A binder for this site on SpaK, a type III secretion system chaperone from Pseudomonas, has two kinds of chemistry to satisfy. An exposed strand edge offers backbone groups that need hydrogen-bond partners, while the surface beside it is largely hydrophobic and bordered by polar residues. All structures and binding effects described here are computed, and none comes from an experiment.

Target sequence: MSSDIAKTLRETLLDLGVRPEQIGYFDRHSSIALNFKMISPIMLTADHHGVWMWSELKNLNSATLNIHAEKLLLLLQHALPSVVTGQPVLGKGLRGYEVKALLDDACMGSAKTLQVALDGFFNLMTSLHSIVE

Starting minibinder, 83 residues: MKTDEEIIKELFAILTEYFKGKKFDLESITLILPVNEDGDESVEKILDEDGDLVQVYTFKGDELVKITEYEPGSEEAKEELLQ

Structure prediction before any mutation:
Amino acid sequence: MSSDIAKTLRETLLDLGVRPEQIGYFDRHSSIALNFKMISPIMLTADHHGVWMWSELKNLNSATLNIHAEKLLLLLQHALPSVVTGQPVLGKGLRGYEVKALLDDACMGSAKTLQVALDGFFNLMTSLHSIVE
Amino acid sequence: MKTDEEIIKELFAILTEYFKGKKFDLESITLILPVNEDGDESVEKILDEDGDLVQVYTFKGDELVKITEYEPGSEEAKEELLQ
């Protein structure tokens, strides 16, 4: 179900008095979780924009962001392979801070291109976790 | 046009083949699929270090309602991955 339809259904159910905890899974997306020892899982999630590569940065909060902002910005400025905008975005998600990048369509047709993109993102996330521990 | 699920299944096949080469310090790979269009029901397919299916978790919302165990490399495990 598209995110627009799921959002409309959620809003309609809330208007009818359905509790938010009864609604929360209408827009779960097909995803792959790559589980690693030293960093948060790297997620590949498909939606109407394409495929997002993203991961949480668990130890980042307002205080640690303020302390490490310059180092974080220097790392986040580097171009990543196969990212539509060239760089990832640091955002605040539902569970905390996350790093996310929209993958170029070319990754869909090439295992090698996908490997290069994941290697770049993994290396970035490893460096970011090292900063914020 | 391919659905989000079709796209993710194609990526999963690429990644499971790559995972067998162990180019990352990767512990496992999980495929997460909504089972119905409302996203109310989903499955998680968990592969071991060798790329063999070992478990399928079935969720209703956030509630884990079923765990299915597989013998790595069995015909049942292989058939489940093809779905």
């Amino acid at each position: 179900m598209s995110s627009d339809i799921a959002k409309t259904l959620r809003e309609t159910l809330l208007d009818l008095g359905v509790r938010p905890e009864q609604i929360g899974y209408f827009d779960r997306h097909s995803s792959i979780a790559l589980n690693f020892k030293m960093i948060s899982p790297i997620m590949l999630t498909a939606d109407h924009h394409g495929v997002w590569m993203w991961s949480e940065l668990k130890n980042l909060n307002s205080a640690t962001l303020n302390i490490h902002a310059e180092k974080l910005l220097l790392l986040l400025q580097h171009a990543l392979p196969s990212v539509v905008t060239g760089q990832p975005v640091l955002g605040k998600g539902l569970r905390g801070y996350e790093v996310k990048a929209l993958l170029d369509d070319a990754c869909m047709g090439s295992a090698k291109t996908l490997q290069v993109a994941l290697d770049g993102f993994f290396n970035l996330m490893t460096s970011l976790h090292s900063i914020v521990e | 046009m391919k659905t989000d699920e079709e796209i993710i299944k194609e990526l999963f096949a690429i990644l499971t083949e790559y995972f067998k080469g162990k180019k990352f310090d990767l512990e496992s790979i999980t495929l997460i699929l909504p089972v119905n269009e409302d996203g109310d029901e989903s499955v998680e397919k968990i592969l071991d270090e060798d790329g063999d299916l070992v478990q399928v978790y079935t969720f209703k919302g956030d509630e884990l309602v079923k765990i299915t165990e597989y013998e790595p490399g069995s015909e049942e495990a292989k058939e489940e991955l093809l779905q």

In the starting model, the binder's first strand pairs with the target strand at Ser31, Ala33 and Asn35. The binder's first helix lies alongside, covering target Ile32, Val51, Met108 and Leu114. Each variant is compared with the parent, the best design up to that point, and mutations always refer to the binder.

I8M/I32R/P34I is predicted to impair binding. In the parent, binder Ile8 reaches from the helix to target residues including Ile32 and Ala46. On the binder strand, Ile32 pairs with target Ser31 and Pro34 rests against target His29 and Ser30. The variant cannot be placed reliably, so its contacts are unknown and no single mutation can be blamed.

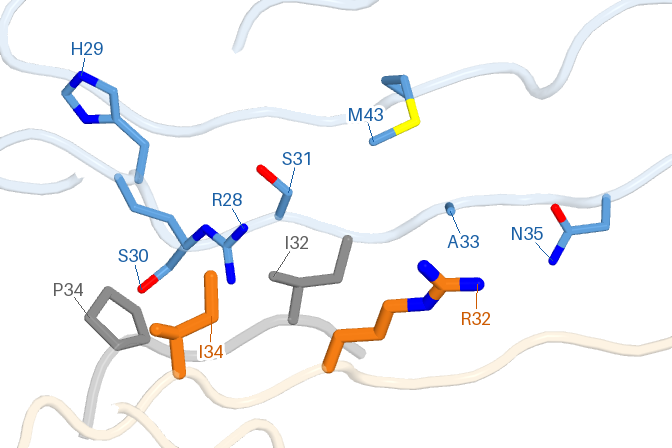
I32R and P34I near target Arg28, His29, Ser30 and Ser31, with old side chains in gray, new ones in orange and target residues in blue. Each close-up shows one of several predicted models, with close polar atoms joined by dashes; the text counts only contacts that most of the models share.

S28Q/T30V/D62E leaves predicted binding about the same and is not kept. On the binder strand, Gln28 preserves the hydrogen bonding of serine to target Asn35, while Val30 gives up threonine's bond to that residue and lies against target Ala33. In a binder loop, Glu62 loses the aspartate's contact with target Tyr25. Backbone pairing survives at both strand positions, which may explain the tolerance.

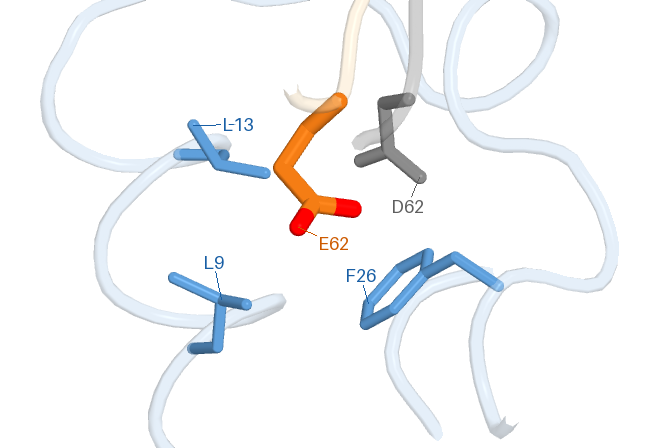
D62E with target Leu9, Leu13 and Phe26.

The helix mutations D4M/Y18T are predicted to impair binding. Binder Asp4 sits against target Ala46 and Asp47, whereas Met4 meets target Gln22 and Phe26. Binder Thr18 still touches target Gln115, as the tyrosine does. The binder shifts, and its Ile8 leaves target Ser30, Ser31 and Ile32, a loss that may outweigh the new hydrophobic contacts along the helix.

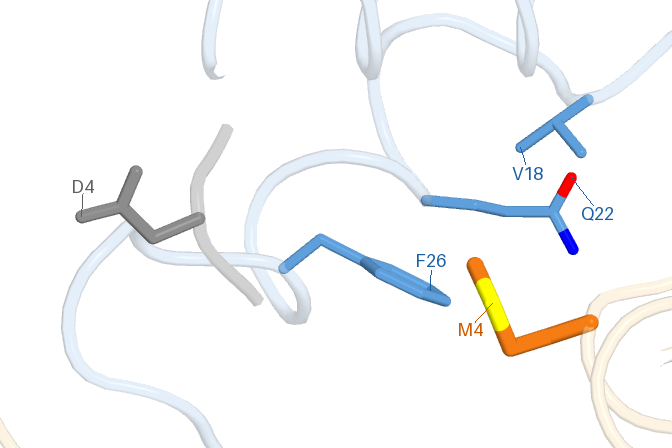
D4M with target Val18, Gln22 and Phe26.

For E5W/I8V/I14M, the prediction is impaired binding. In the parent helix, Glu5 grazes target Ser30, Ile8 sits between target Ile32 and Ala46, and Ile14 meets target Ala111 and Leu114. A shorter valine might underfill its site and a bulky tryptophan might crowd the edge, but there is no dependable model of the variant to test either idea.

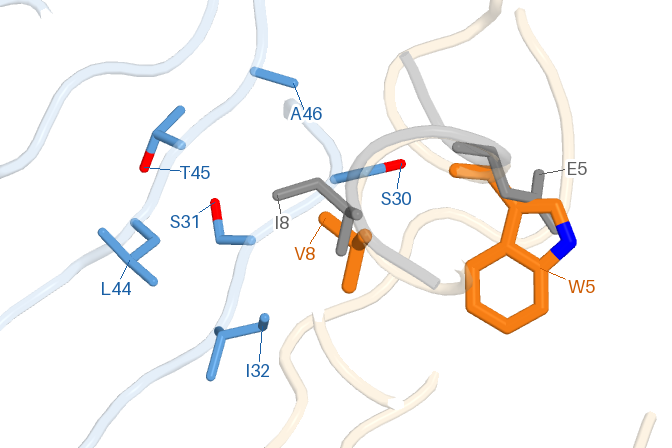
I8V and E5W near target Ser30, Ile32 and Ala46.

E5M/L31I/I32R is predicted to impair binding severely. Binder Glu5 and Leu31 make only glancing contacts in the parent, while binder Ile32 both pairs with and leans on target Ser31. Arginine replaces a β-branched residue well suited to a strand with a flexible, charged one. With the variant's placement uncertain, however, contacts cannot explain the size of the loss.

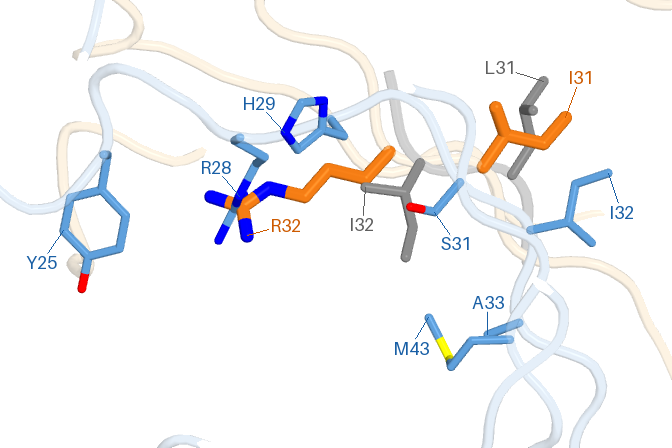
I32R and L31I near target His29, Ser31 and Ile32.

A large impairment of binding is also predicted for Y18H/D62M. The mutations shrink the helix ring that lies against target Gln115 and remove the charge from the loop residue beside target Tyr25. No reliable complex emerges. Both replacements of binder Tyr18 so far accompany a loss, suggesting that its ring is useful, although neither is made alone.

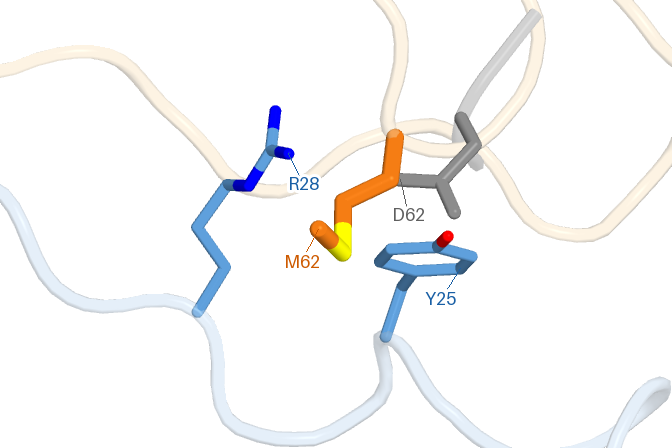
D62M with target Tyr25 and Arg28.

I32S/L33K/G39I is predicted to impair binding sharply. In the parent, binder Ile32 pairs with target Ser31, while binder Leu33 and Gly39 only skim target Ser30 and Arg28, respectively. Making adjacent strand residues polar and replacing a flexible loop glycine could disturb the binder's own fold, though the new geometry is too uncertain to tell.

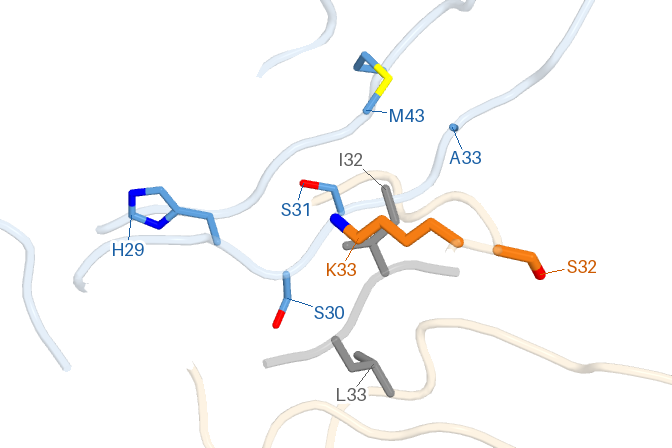
I32S and L33K near target His29, Ser30 and Ser31.

With F24L/I32T/G61W, modelled binding is again greatly impaired. Binder Phe24 extends from a loop toward target Phe36, Asp119 and Phe122, a largely aromatic patch that leucine may fill less well. Threonine adds polarity opposite target Ser31, and tryptophan adds bulk where glycine brushes target Tyr25 and Arg28. No trustworthy pose is available to separate these effects.

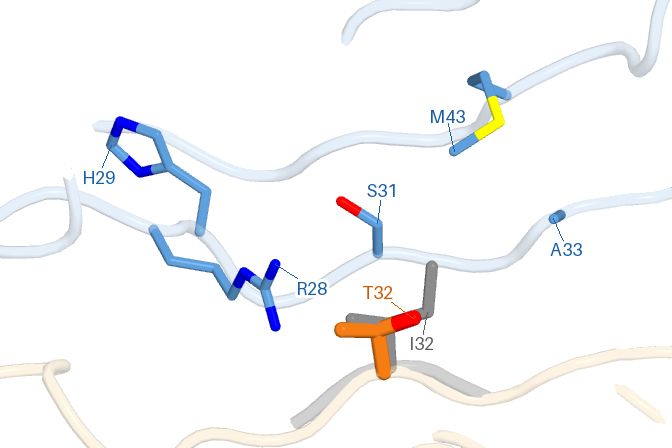
I32T with target His29, Ser31 and Met43.

D4N/I32R/P34I is predicted to impair binding strongly, so the starting design remains the parent. Asparagine neutralizes the helix residue beside target Ala46 and Asp47, and the strand mutations facing target His29 to Ser31 repeat those of the first variant. That pair may contribute to both losses, but neither variant yields contacts reliable enough to show how.

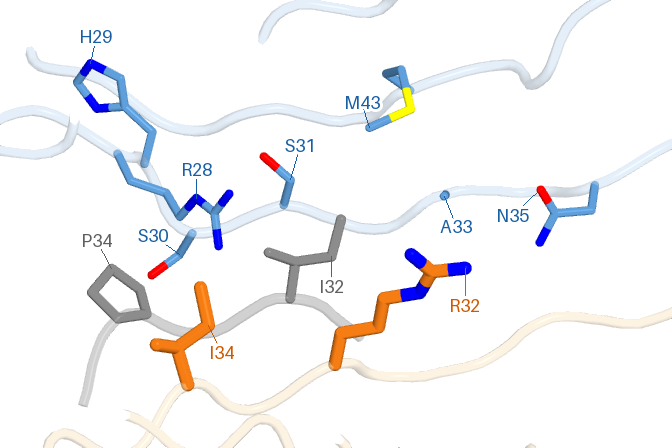
I32R and P34I near target His29, Ser30 and Ser31.

D25G/P34I is predicted to improve binding greatly and becomes the parent. Binder Ile34 keeps proline's contact with target His29, reaches target Arg28 and forms a backbone hydrogen bond to target Ser30. Unlike proline, isoleucine has a backbone NH to donate, which plausibly extends the bonding along the strand. Binder Gly25, like the aspartate, hardly engages the target, but it may ease the turn into the strand. Neither mutation is isolated, and the earlier losses with P34I show that it does not guarantee a gain.

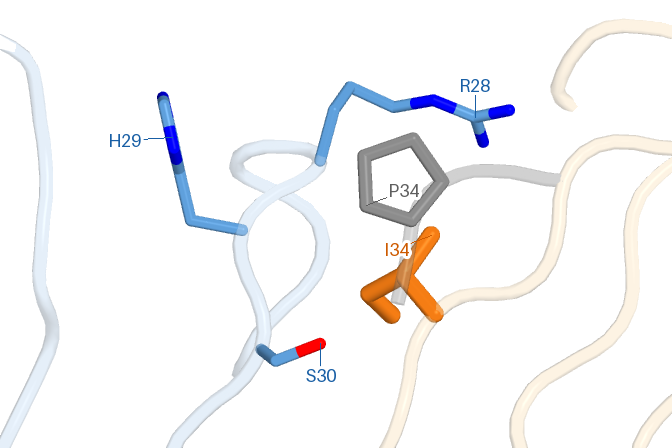
P34I with target Arg28, His29 and Ser30.

On this parent, I32R/G39P/S42A is predicted to impair binding. Binder Arg32 keeps the pairing with target Ser31 and adds hydrogen bonds, including to the backbone of target Asp27 and His29. However, Ala42 on the binder's second strand loses serine's hydrogen bond to target Arg28, and the binder shifts. Binder position 39 has no stable contact before or after, although proline could strain its loop. These costs may exceed whatever the arginine supplies.

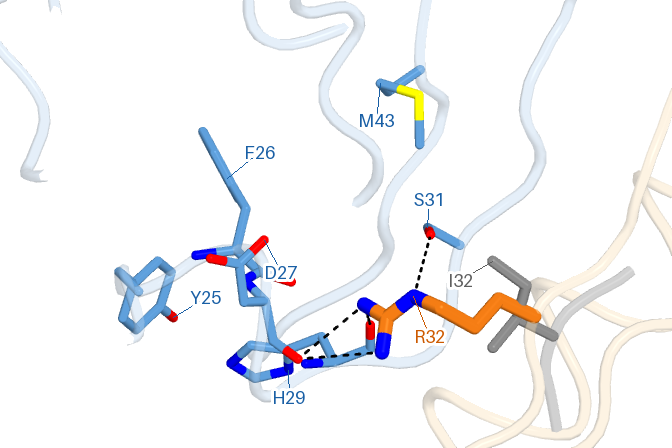
I32R with target Asp27, His29 and Ser31.

I8M/I32K/E44Y greatly impairs predicted binding and leaves no well-defined complex. Methionine replaces the branched helix residue seated against target Ile32 and Ala46, lysine puts a charge opposite target Ser31, and tyrosine replaces a second-strand glutamate that just reaches target Tyr25. Each variant altering binder Ile8 has fared worse, which hints that its shape matters.

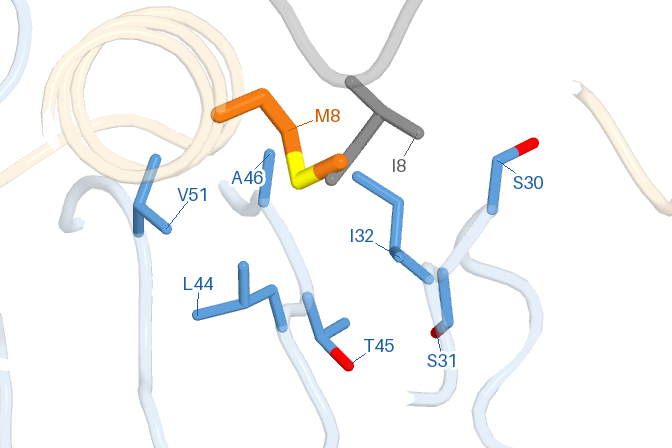
I8M with target Ile32, Thr45 and Ala46.

Binding is predicted to improve with E5N/T30V/Q83N, and all three mutations are carried forward. Binder Asn5 hydrogen-bonds to target Ser30, which the longer glutamate only grazes. Binder Val30 retains backbone pairing with target Ala33 but loses the bond to target Asn35, and the binder's terminal residue 83 makes no lasting contact in either form. Elsewhere, binder Tyr57 gains contact with target Leu13. The new Ser30 bond is a plausible contributor, though it is not tested separately.

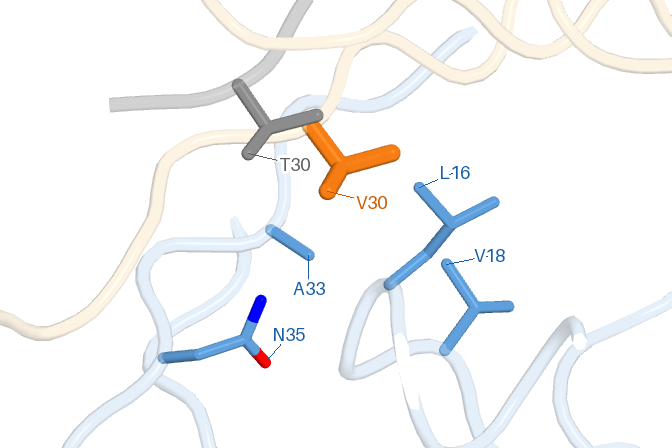
T30V with target Val18, Ala33 and Asn35.

F24Y/I32R makes essentially no difference to predicted binding, and the parent stands. Binder Tyr24 settles against target Phe36 and Phe122, which the phenylalanine only brushes in this parent, and hydrogen-bonds to target Asp119. Binder Arg32 again bonds to the backbone of target Asp27 and His29. The added contacts bring no net gain, perhaps because polar groups must shed water to make them.

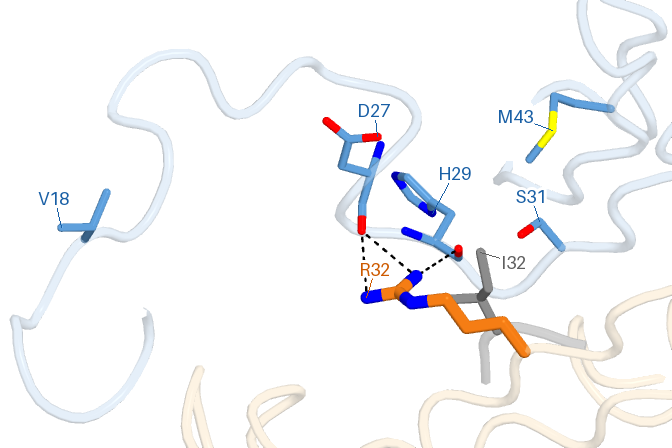
I32R with target Asp27, His29, Ser31 and Met43.

F12A/I32R is predicted to impair binding. In the parent helix, Phe12 covers target Ile32, which alanine can scarcely reach. Binder Arg32 bonds to the backbone of target Asp27, but the binder shifts and its Lys23 loses a salt bridge to target Asp119. Because I32R is tolerated alongside F24Y on the same parent, loss of the phenyl ring is the likelier cause.

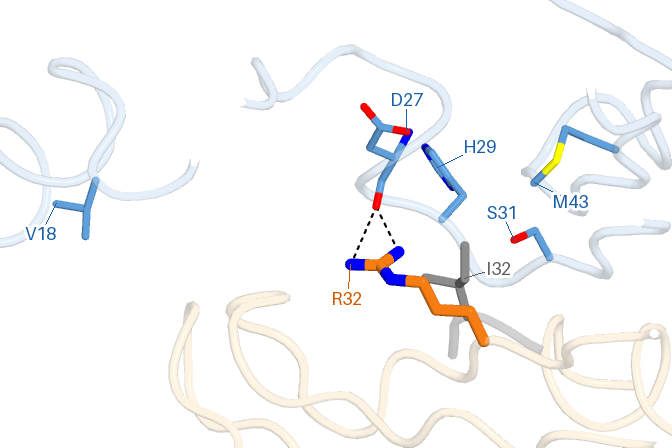
I32R with target Val18, Asp27 and Ser31.

D4P/V30T/Q55L is predicted to improve binding and is retained. Binder Pro4 keeps the aspartate's contacts with target Ala46 and Asp47, near the start of the helix where proline is generally well tolerated. Restored binder Thr30 regains its bond to target Asn35 and also bonds to the backbone of target Glu21, neither of which a valine side chain can do. On the binder's third strand, Leu55 lightly touches target Val18 and Gln22, whereas glutamine skims target Leu9, Thr12 and Leu13. Binder Ile46 and Tyr57 also gain contacts with target Gln22, so the benefit may come from both polar bonding and a reseated sheet.

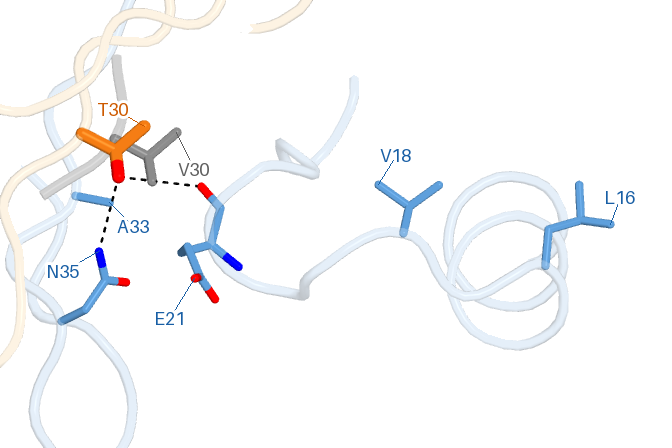
V30T with target Glu21, Ala33 and Asn35.

This variant is the best design overall. It differs from the start by D4P/E5N/D25G/P34I/Q55L/Q83N, has a confidently modelled interface and is predicted to bind far better.

Final sequence: MKTPNEIIKELFAILTEYFKGKKFGLESITLILIVNEDGDESVEKILDEDGDLVLVYTFKGDELVKITEYEPGSEEAKEELLN

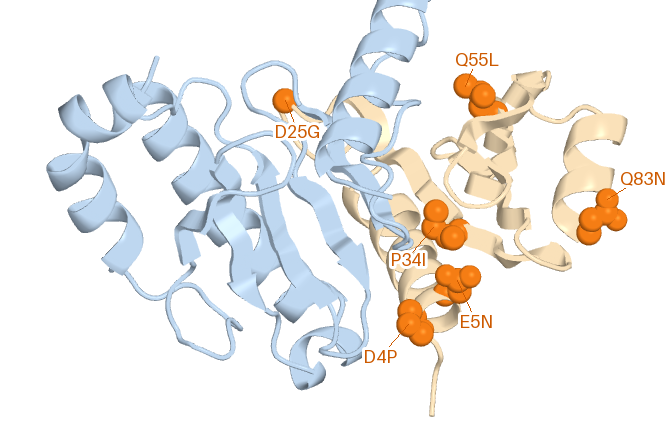
The final complex, with the target in pale blue, the binder in pale orange and side chains that differ from the start as orange spheres.

The predictions favor a binder strand, here residues 27 to 34, that pairs with the target's exposed edge. Small hydroxyl side chains at binder positions 28 and 30 suit target Asn35, although glutamine and valine, respectively, are tolerated. The largest predicted gain comes from flanking the paired segment with Gly25 and Ile34 together. Isoleucine remains the safest choice at binder position 32, since no variant replacing it improves on its parent, even when arginine adds hydrogen bonds.

On the binder helix, the models favor hydrophobic Ile8, Leu11, Phe12, Ile14 and Leu15 over the target's nonpolar surface, with aromatic Tyr18 and Phe19 near target Gln115. Binder Tyr57 and Phe59 cover target Phe26 from the sheet. At the rim, binder Asn5, Lys23 and Asp62 supply polar partners for target Ser30, Asp119 and Arg28, respectively. Although every comparison involves combined mutations, the predictions argue against reshaping binder Ile8, shrinking binder Phe12 or Tyr18, or adding polar contacts at the expense of established packing.